# A helical minibinder against a Flavobacteriales arsenate reductase

The target is an arsenate reductase from Flavobacteriales, or possibly one domain of it. Its site combines helices, strand residues and loops, with a nonpolar patch beside a more polar, charged region.

Target sequence: MIIKVLHNGNCSKSNAVLEYLDENGVQFEIINIVEDPLSVLELKTVLKKLNQSVFHIIRKEEKLYLENYAGKDYSEEEWLQILSENPSLIQRPILIKGSVAMLGRPLENVKFFIEK

Starting binder, 93 residues: DEKRRREEIAFEAFVKASQAYQRAISEIESFEENPEALERLFLEKARELIELQKEAYEAFESPEAKREYLESARAMLKDLIEAYRRRLRRLRQ

Predicted starting complex, target first:
Amino acid sequence: MIIKVLHNGNCSKSNAVLEYLDENGVQFEIINIVEDPLSVLELKTVLKKLNQSVFHIIRKEEKLYLENYAGKDYSEEEWLQILSENPSLIQRPILIKGSVAMLGRPLENVKFFIEK
Amino acid sequence: DEKRRREEIAFEAFVKASQAYQRAISEIESFEENPEALERLFLEKARELIELQKEAYEAFESPEAKREYLESARAMLKDLIEAYRRRLRRLRQ
Repeated sequence: MIIKVLHNGNCSKSNAVLEYLDENGVQFEIINIVEDPLSVLELKTVLKKLNQSVFHIIRKEEKLYLENYAGKDYSEEEWLQILSENPSLIQRPILIKGSVAMLGRPLENVKFFIEK
Repeated sequence: DEKRRREEIAFEAFVKASQAYQRAISEIESFEENPEALERLFLEKARELIELQKEAYEAFESPEAKREYLESARAMLKDLIEAYRRRLRRLRQ
């Protein structure tokens, strides 16, 4: 089974995960969600695999979020549209293993998720 | 067979604990009220996480698998505590 990694190369934490995958010979495919943004339908699929609400996968430290979206009471569908249009706001990396997905932190969690 | 079935159950318990951890981190890192409310949220989330981690630990059969899982469980709890402490410091500023 090939692991899919939703990623943007600018995230320092995804570097540790990618380094681990490479160093341990894990078969994986990187999907750059900034260069190839997820549609609303694709986001819903990812959220189902994560078993998380859309609010829990927003990067809330980002300037774009703080200036434009923080404190707003958007519906789930509105948040999905916002993330589809602003992929930099999506938490990453996200590791997808078949029907299950997980945020790629902490590293010890990633190791266990991959090996099992 | 039985071994594969037990491993699947344990893996599902691990995933469930991991999902609870990730929700807890998200809620703590975005918390905006007062320190007393943050502490209550943290204690609630930590209790939930520990209970799920115990279920996962007990579901793993071999001592080796339990030991490997324990590294993951400790890392999740440590990160949750650190997130709480960082957020507490920001609320007190």

The binder lays helix 1 across the site, from target Val100, Met102 and Phe113 toward target His56 and Lys60. Its helix 3 runs past target Pro106, Asn109 and Phe112. All structures and binding effects described here are computed, not measured.

## Helices 1 and 3 across the site

Step 1 makes Glu27→Gln in helix 1, which is predicted to be tolerated, with no gain. The glutamate rests against target His56, whereas the glutamine only grazes it, and binder Arg23 picks up a hydrogen bond to target Gln52. The negative charge seems dispensable here. The starting design is kept.

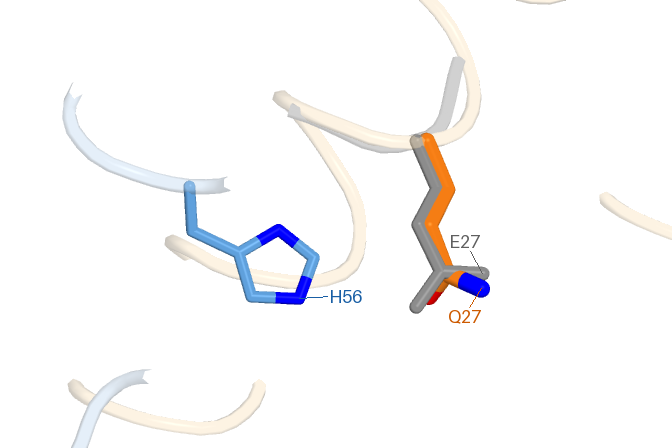
Glu27→Gln beside target His56, with the old side chain in gray, the new one in orange and the target in blue. The close-ups each come from a single predicted structure, whose polar contacts are dashed; a bond that most other predictions lack is treated as absent in the text.

Step 2 combines Phe11→Asp/Ser72→Phe, and the predicted effect is strongly negative. Binder Phe11 in helix 1 had lain against target Phe113 and Lys116, while Ser72 in helix 3 hydrogen-bonded to target Asn109 and touched Phe112. The variant has no reliable modelled placement. A charge on a nonpolar surface or a ring in a serine's space could each be responsible, and neither is retained.

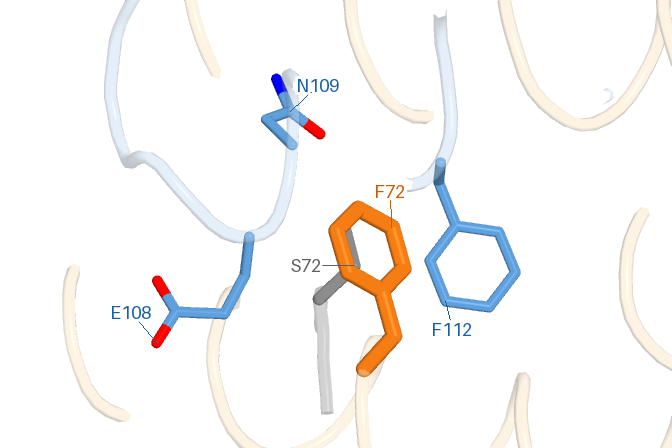
Ser72→Phe with target Glu108, Asn109 and Phe112.

Step 3, Arg23→Asn in helix 1, gives a poorer predicted binder. The arginine reaches the backbone of target Asn51 and lies along Gln52 and His56. Asparagine hydrogen-bonds to target His56 but loses the other contacts, probably for lack of length. Arginine stays.

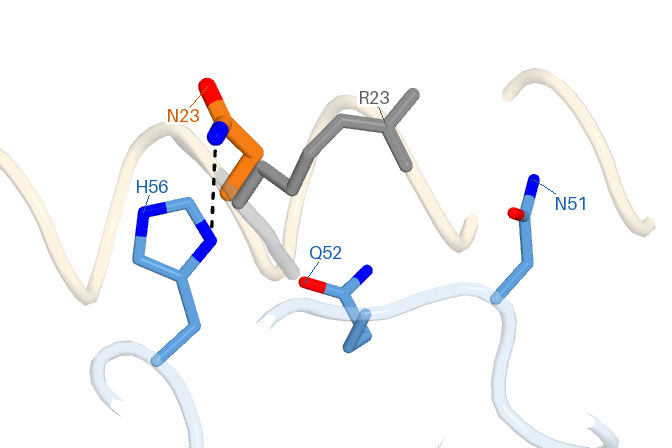
Arg23→Asn with target Asn51, Gln52 and His56.

## Around target Lys60 and Arg105

In step 4, Glu29→Gln is predicted to be advantageous. Late in helix 1, the glutamate had only skimmed target Arg105, while the glutamine settles against target Lys60 and Glu61. Removing a negative charge plausibly eases the approach to that acidic side chain. Binder Gln22 gains a hydrogen bond to the backbone of target His56, and the backbone of binder Ser26 gains one to target Lys60, although binder Arg23 loses its bond to target Asn51. This becomes the best design so far.

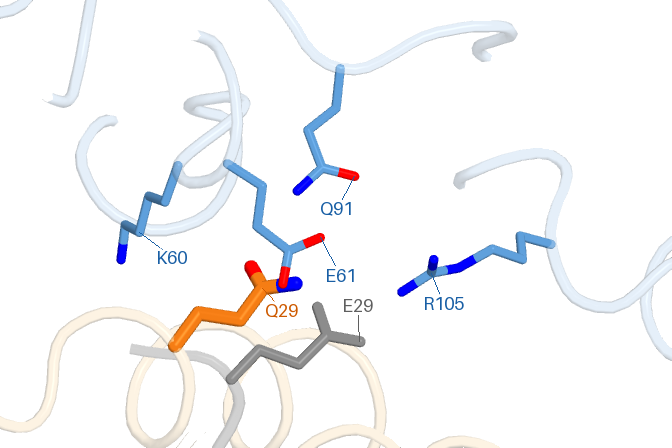
Glu29→Gln with target Lys60, Glu61, Gln91 and Arg105.

Step 5, Asp79→Glu in helix 3, scores level with that design. The aspartate is by now at the edge of contact with target Arg105 and Pro106. The longer glutamate forms a salt bridge to Arg105, but binder Tyr21 loses its hydrogen bond to the same arginine. The two effects may cancel, and aspartate is kept.

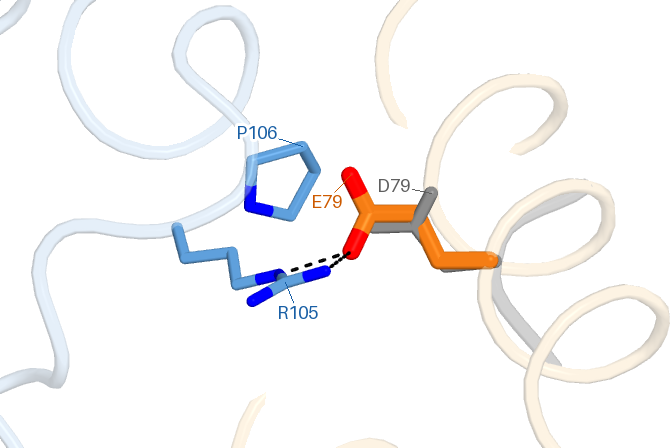
Asp79→Glu with target Arg105 and Pro106.

With Ser26→Leu in step 6, the design is predicted to bind much more weakly. This helix 1 serine hydrogen-bonds to target His56 and Lys60. Leucine touches target His56 and Gln91 but has no hydroxyl to offer. Its bulk may also displace the helix, since binder Ser18 leaves target Met102 and binder Gln19 exchanges target Asn51 for the backbone of Lys49. Serine remains.

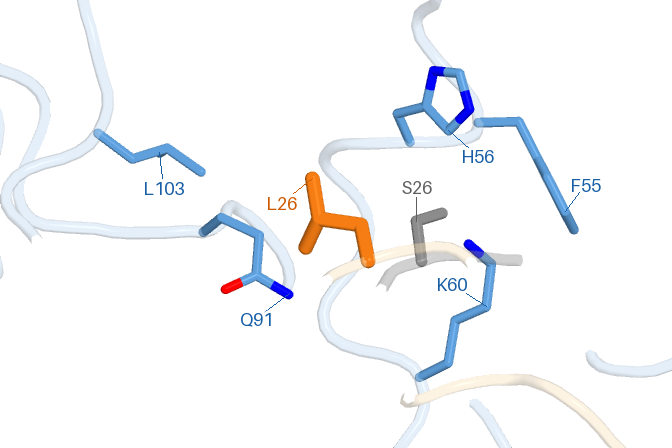
Ser26→Leu with target Phe55, His56, Lys60, Gln91 and Leu103.

## The target's C-terminal helix and its neighbours

Step 7 introduces Phe60→Leu in a binder loop, with essentially no predicted effect. Both side chains lean on target Phe112, suggesting that this nonpolar contact does not require a ring. The substitution is not carried forward.

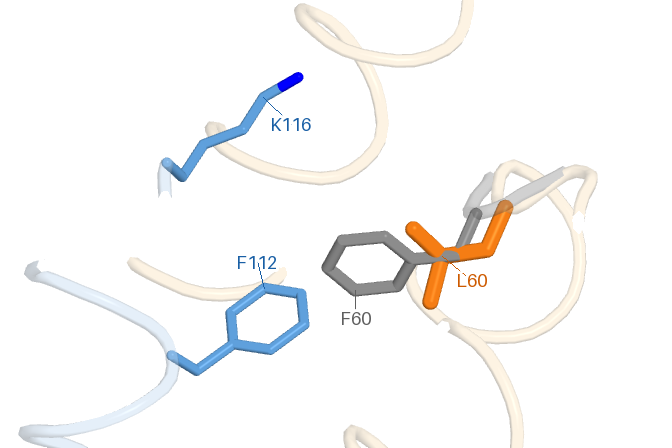
Phe60→Leu with target Phe112 and Lys116.

Glu71→Lys, step 8, is predicted to be neutral. Either side chain at this helix 3 position hardly reaches target Glu108, which may be why reversing the charge achieves so little. Binder Glu68 is no longer close to the like charge of target Glu115, without evident benefit. Glutamate is retained.

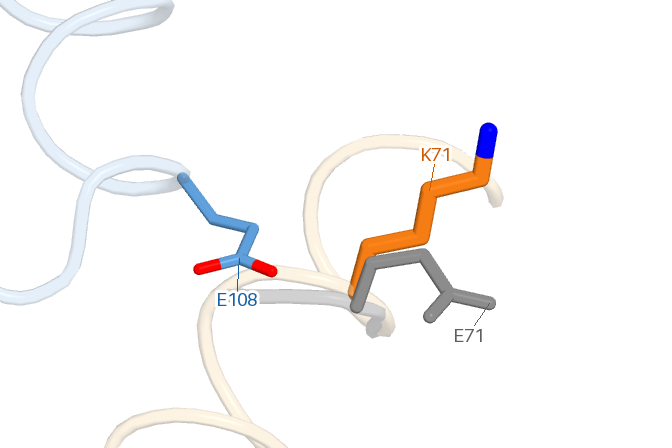
Glu71→Lys with target Glu108.

Step 9, Phe14→Tyr, is predicted to be severely damaging. The phenylalanine projects from helix 1 among target Met102, Asn109, Phe112 and Phe113. With tyrosine, the binder cannot be placed with confidence. A likely explanation is that this largely nonpolar pocket lacks either room or a suitable partner for the hydroxyl. Phenylalanine stays.

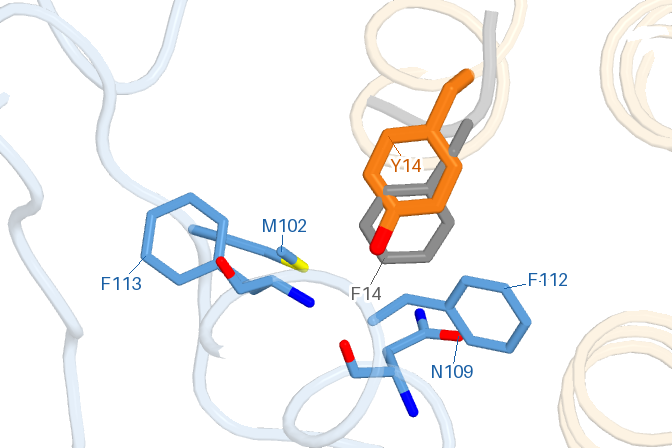
Phe14→Tyr, overlaid on the earlier design's pose, with target Met102, Asn109, Phe112 and Phe113.

Step 10 pairs Tyr21→Ile/Gln22→Leu in helix 1 and scores far below the best design so far. Binder Tyr21 had hydrogen-bonded to target Arg105 and covered Pro106, while binder Gln22 lay against target Gln52 and Leu103 and bonded to the His56 backbone. No dependable pose emerges. Neither new side chain can hydrogen-bond, but their separate costs are unknown, and both are dropped.

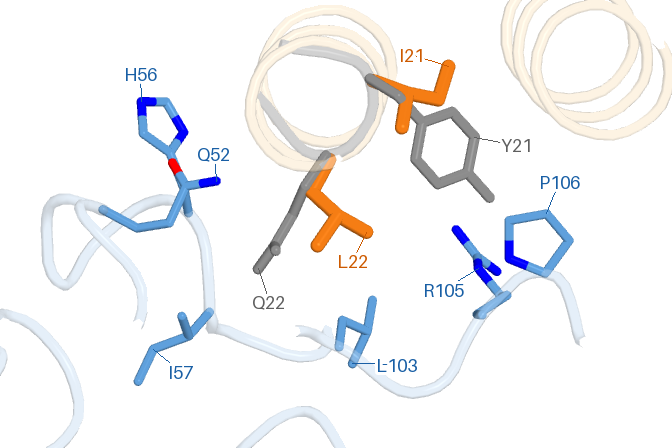
Tyr21→Ile/Gln22→Leu, overlaid on the earlier design's pose, with target Gln52, His56, Ile57, Leu103, Arg105 and Pro106.

In step 11, Phe14→Ile yields a much poorer predicted binder and is set aside. Isoleucine keeps only target Phe112, giving up Met102, Asn109 and Phe113. Farther along the helix, binder Tyr21 and Ser26 lose hydrogen bonds too. Taken with the tyrosine result, this suggests that the pocket needs phenylalanine's size and shape as well as its nonpolar character.

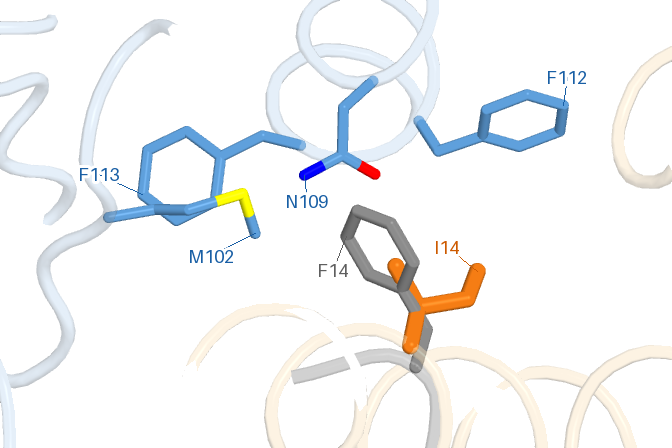
Phe14→Ile with target Met102, Asn109, Phe112 and Phe113.

## The polar side of the site

Step 12 is Asp79→Gln, and its predicted effect is negative. Glutamine only brushes target Pro106, and binder Tyr21 again loses its hydrogen bond to target Arg105. Glutamate had offered a salt bridge in exchange, which a neutral amide cannot, so an acid seems preferable here. Aspartate remains.

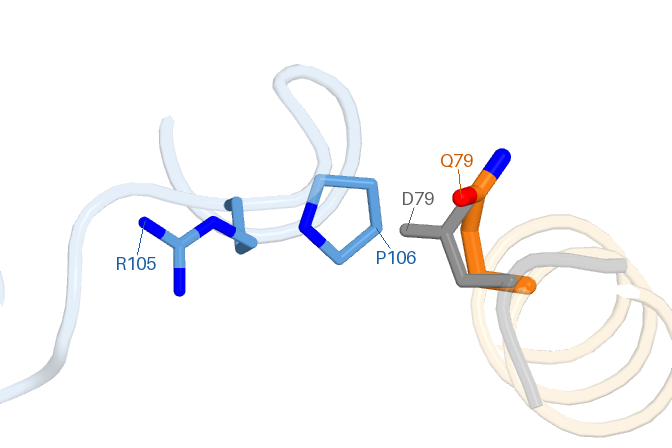
Asp79→Gln with target Arg105 and Pro106.

Gln29→Tyr in step 13 scores below the best design so far. Tyrosine still meets target Lys60 and Glu61, but target His56 loses its hydrogen bonds from binder Gln22 and Ser26 and its contact with binder Glu27. The larger ring appears to fit at its neighbours' expense, and glutamine is kept.

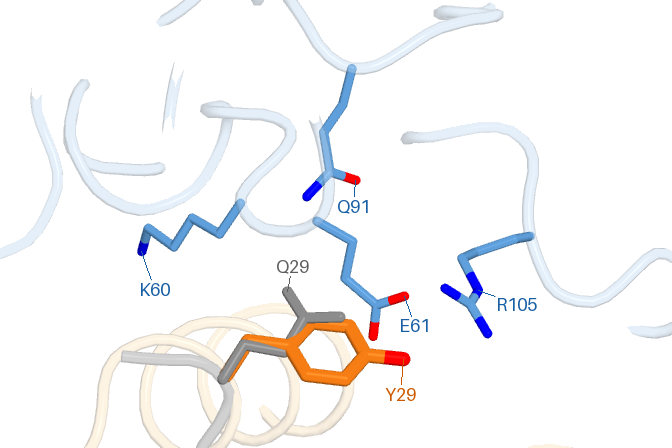
Gln29→Tyr with target Lys60, Glu61, Gln91 and Arg105.

## Along helix 1 and the adjoining loop

Step 14, Val15→Met/Arg23→His, is predicted to be highly damaging. Binder Val15 had touched target Val100, and binder Arg23 had stretched along target Gln52 and His56. The new complex is too uncertain for its contacts to show which substitution is responsible. Neither is kept.

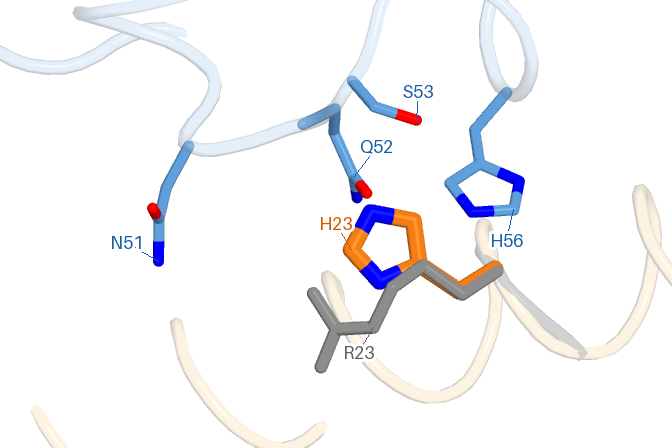
Arg23→His, overlaid on the earlier design's pose, with target Asn51, Gln52, Ser53 and His56.

Step 15, Val15→Leu/Ala65→Glu, gives a design predicted to bind more tightly. Binder position 15 moves its contact from target Val100 to Phe113. In helix 3, where alanine scarcely met target Phe112, glutamate forms a salt bridge with target Lys116. Elsewhere, binder Glu27 takes over from Ser26 in hydrogen-bonding to target His56, and binder Tyr21 loses its bond to target Arg105. The gain could come from nonpolar packing, the charge pair or both. The pair joins Gln29 in the best design so far.

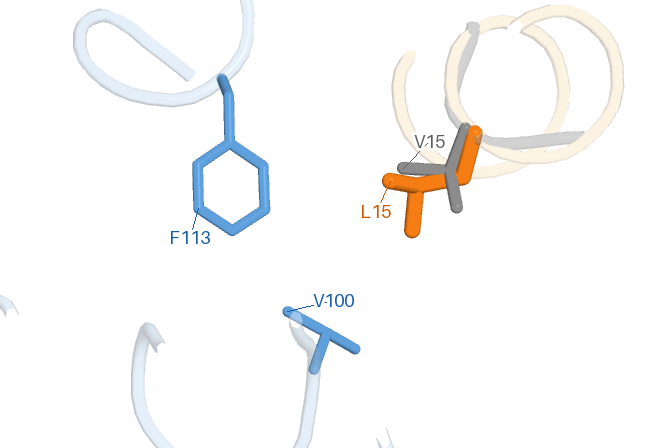
Val15→Leu with target Val100 and Phe113.

For Gln22→Met/Glu27→Asp, step 16, the predicted effect is sharply negative. Binder Gln22 had been hydrogen-bonding to target Arg105 and the His56 backbone, and binder Glu27 to His56. Methionine lacks the amide and aspartate has less reach, but without a trustworthy pose these are only possible causes. Both are discarded.

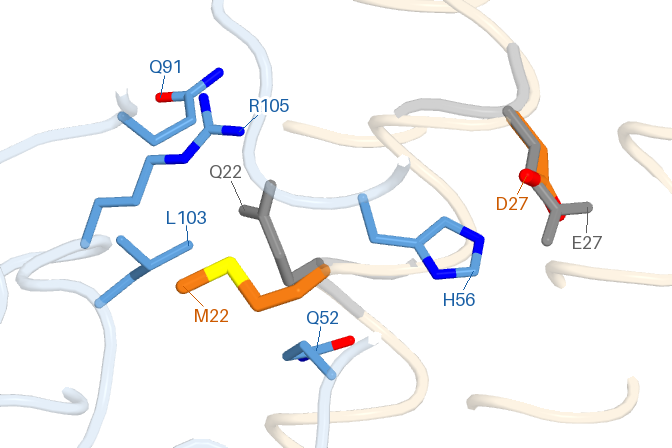
Gln22→Met/Glu27→Asp, overlaid on the earlier design's pose, with target Gln52, His56, Gln91, Leu103 and Arg105.

Step 17 places Glu32→Arg in the loop after helix 1 and scores about the same as the best design so far. A hydrogen bond to the backbone of target Gly71 gives way to glancing contacts with target Tyr65, Leu66 and Ala70. Binder Ser26 and Ser30 trade bonds to target Lys60 for interactions with His56 and Phe55, perhaps an even exchange. Glutamate stays.

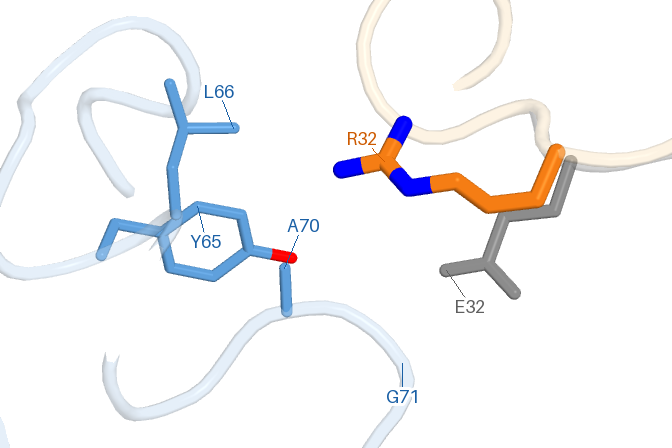
Glu32→Arg with target Tyr65, Leu66, Ala70 and Gly71.

## From target Leu103 to Phe112

Ser72→Ala, step 18, is predicted to be tolerated, without improvement. Both residues sit against target Glu108, so the hydroxyl appears unnecessary at this stage. The hydrogen bond to target His56 also passes from binder Glu27 back to Ser26. Serine is retained at position 72.

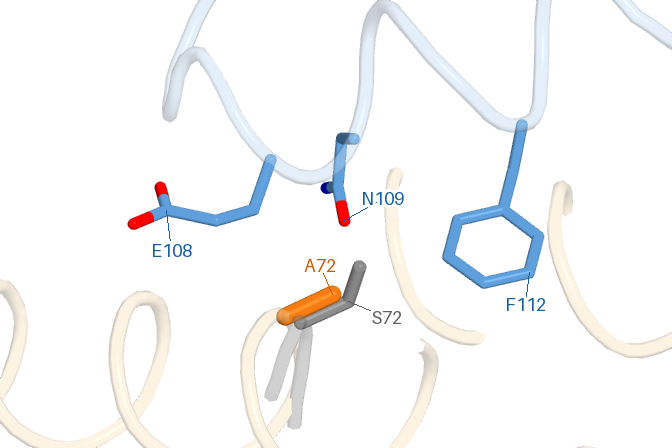
Ser72→Ala with target Glu108, Asn109 and Phe112.

In step 19, Gln22→Met/Phe60→Tyr produces a far poorer predicted binder and is not adopted. It removes the amide that bonded to target His56 and Arg105 and adds a hydroxyl to the ring that met target Phe112. The binding arrangement is left uncertain. Every variant lacking binder Gln22 has fared badly, which points toward that residue, though it is never changed alone.

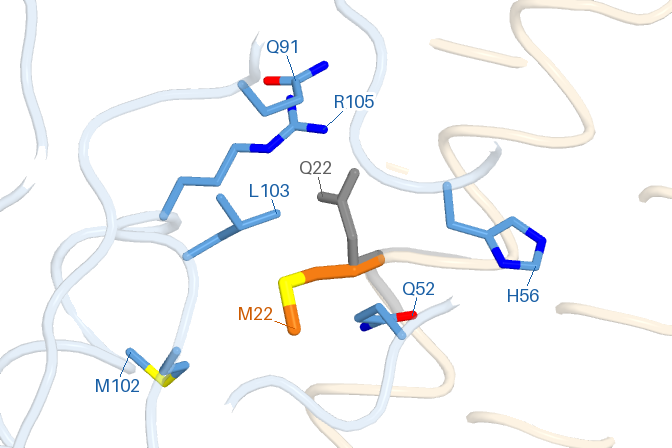
Gln22→Met, overlaid on the earlier design's pose, with target Gln52, His56, Gln91, Met102, Leu103 and Arg105.

## The whole interface

The best design overall comes from step 15 and carries Val15→Leu/Glu29→Gln/Ala65→Glu. It scores far above the start, and its interface is predicted with confidence.

Final sequence: DEKRRREEIAFEAFLKASQAYQRAISEIQSFEENPEALERLFLEKARELIELQKEAYEAFESPEEKREYLESARAMLKDLIEAYRRRLRRLRQ

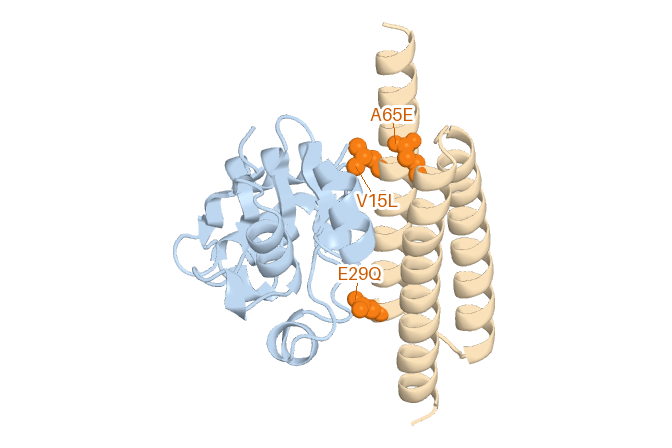
The final complex, with the target in pale blue, the binder in pale orange and side chains that differ from the start as orange spheres.

On the nonpolar side, the predictions favor phenylalanine at binder position 14, seated among target Met102, Phe112 and Phe113 and flanked by binder Phe11 and Leu15. Binder Glu65 pairs with target Lys116 nearby, though its benefit is seen only together with Leu15. Binder position 60 accepts phenylalanine or leucine, and position 72 serine or alanine.

On the polar side, they favor binder Gln22 and a small, hydrogen-bonding Ser26 near target His56, with the long Arg23 alongside. Neutral Gln29 suits the surface at target Glu61, and an acid is preferred at binder position 79. Charge matters little in the single substitutions at binder positions 27, 32 and 71.

The predictions argue against a hydroxyl or a smaller branched side chain at binder position 14, added bulk at 26 or 29, and a shorter side chain at 23. With less certainty, they also disfavor a nonpolar replacement for Gln22.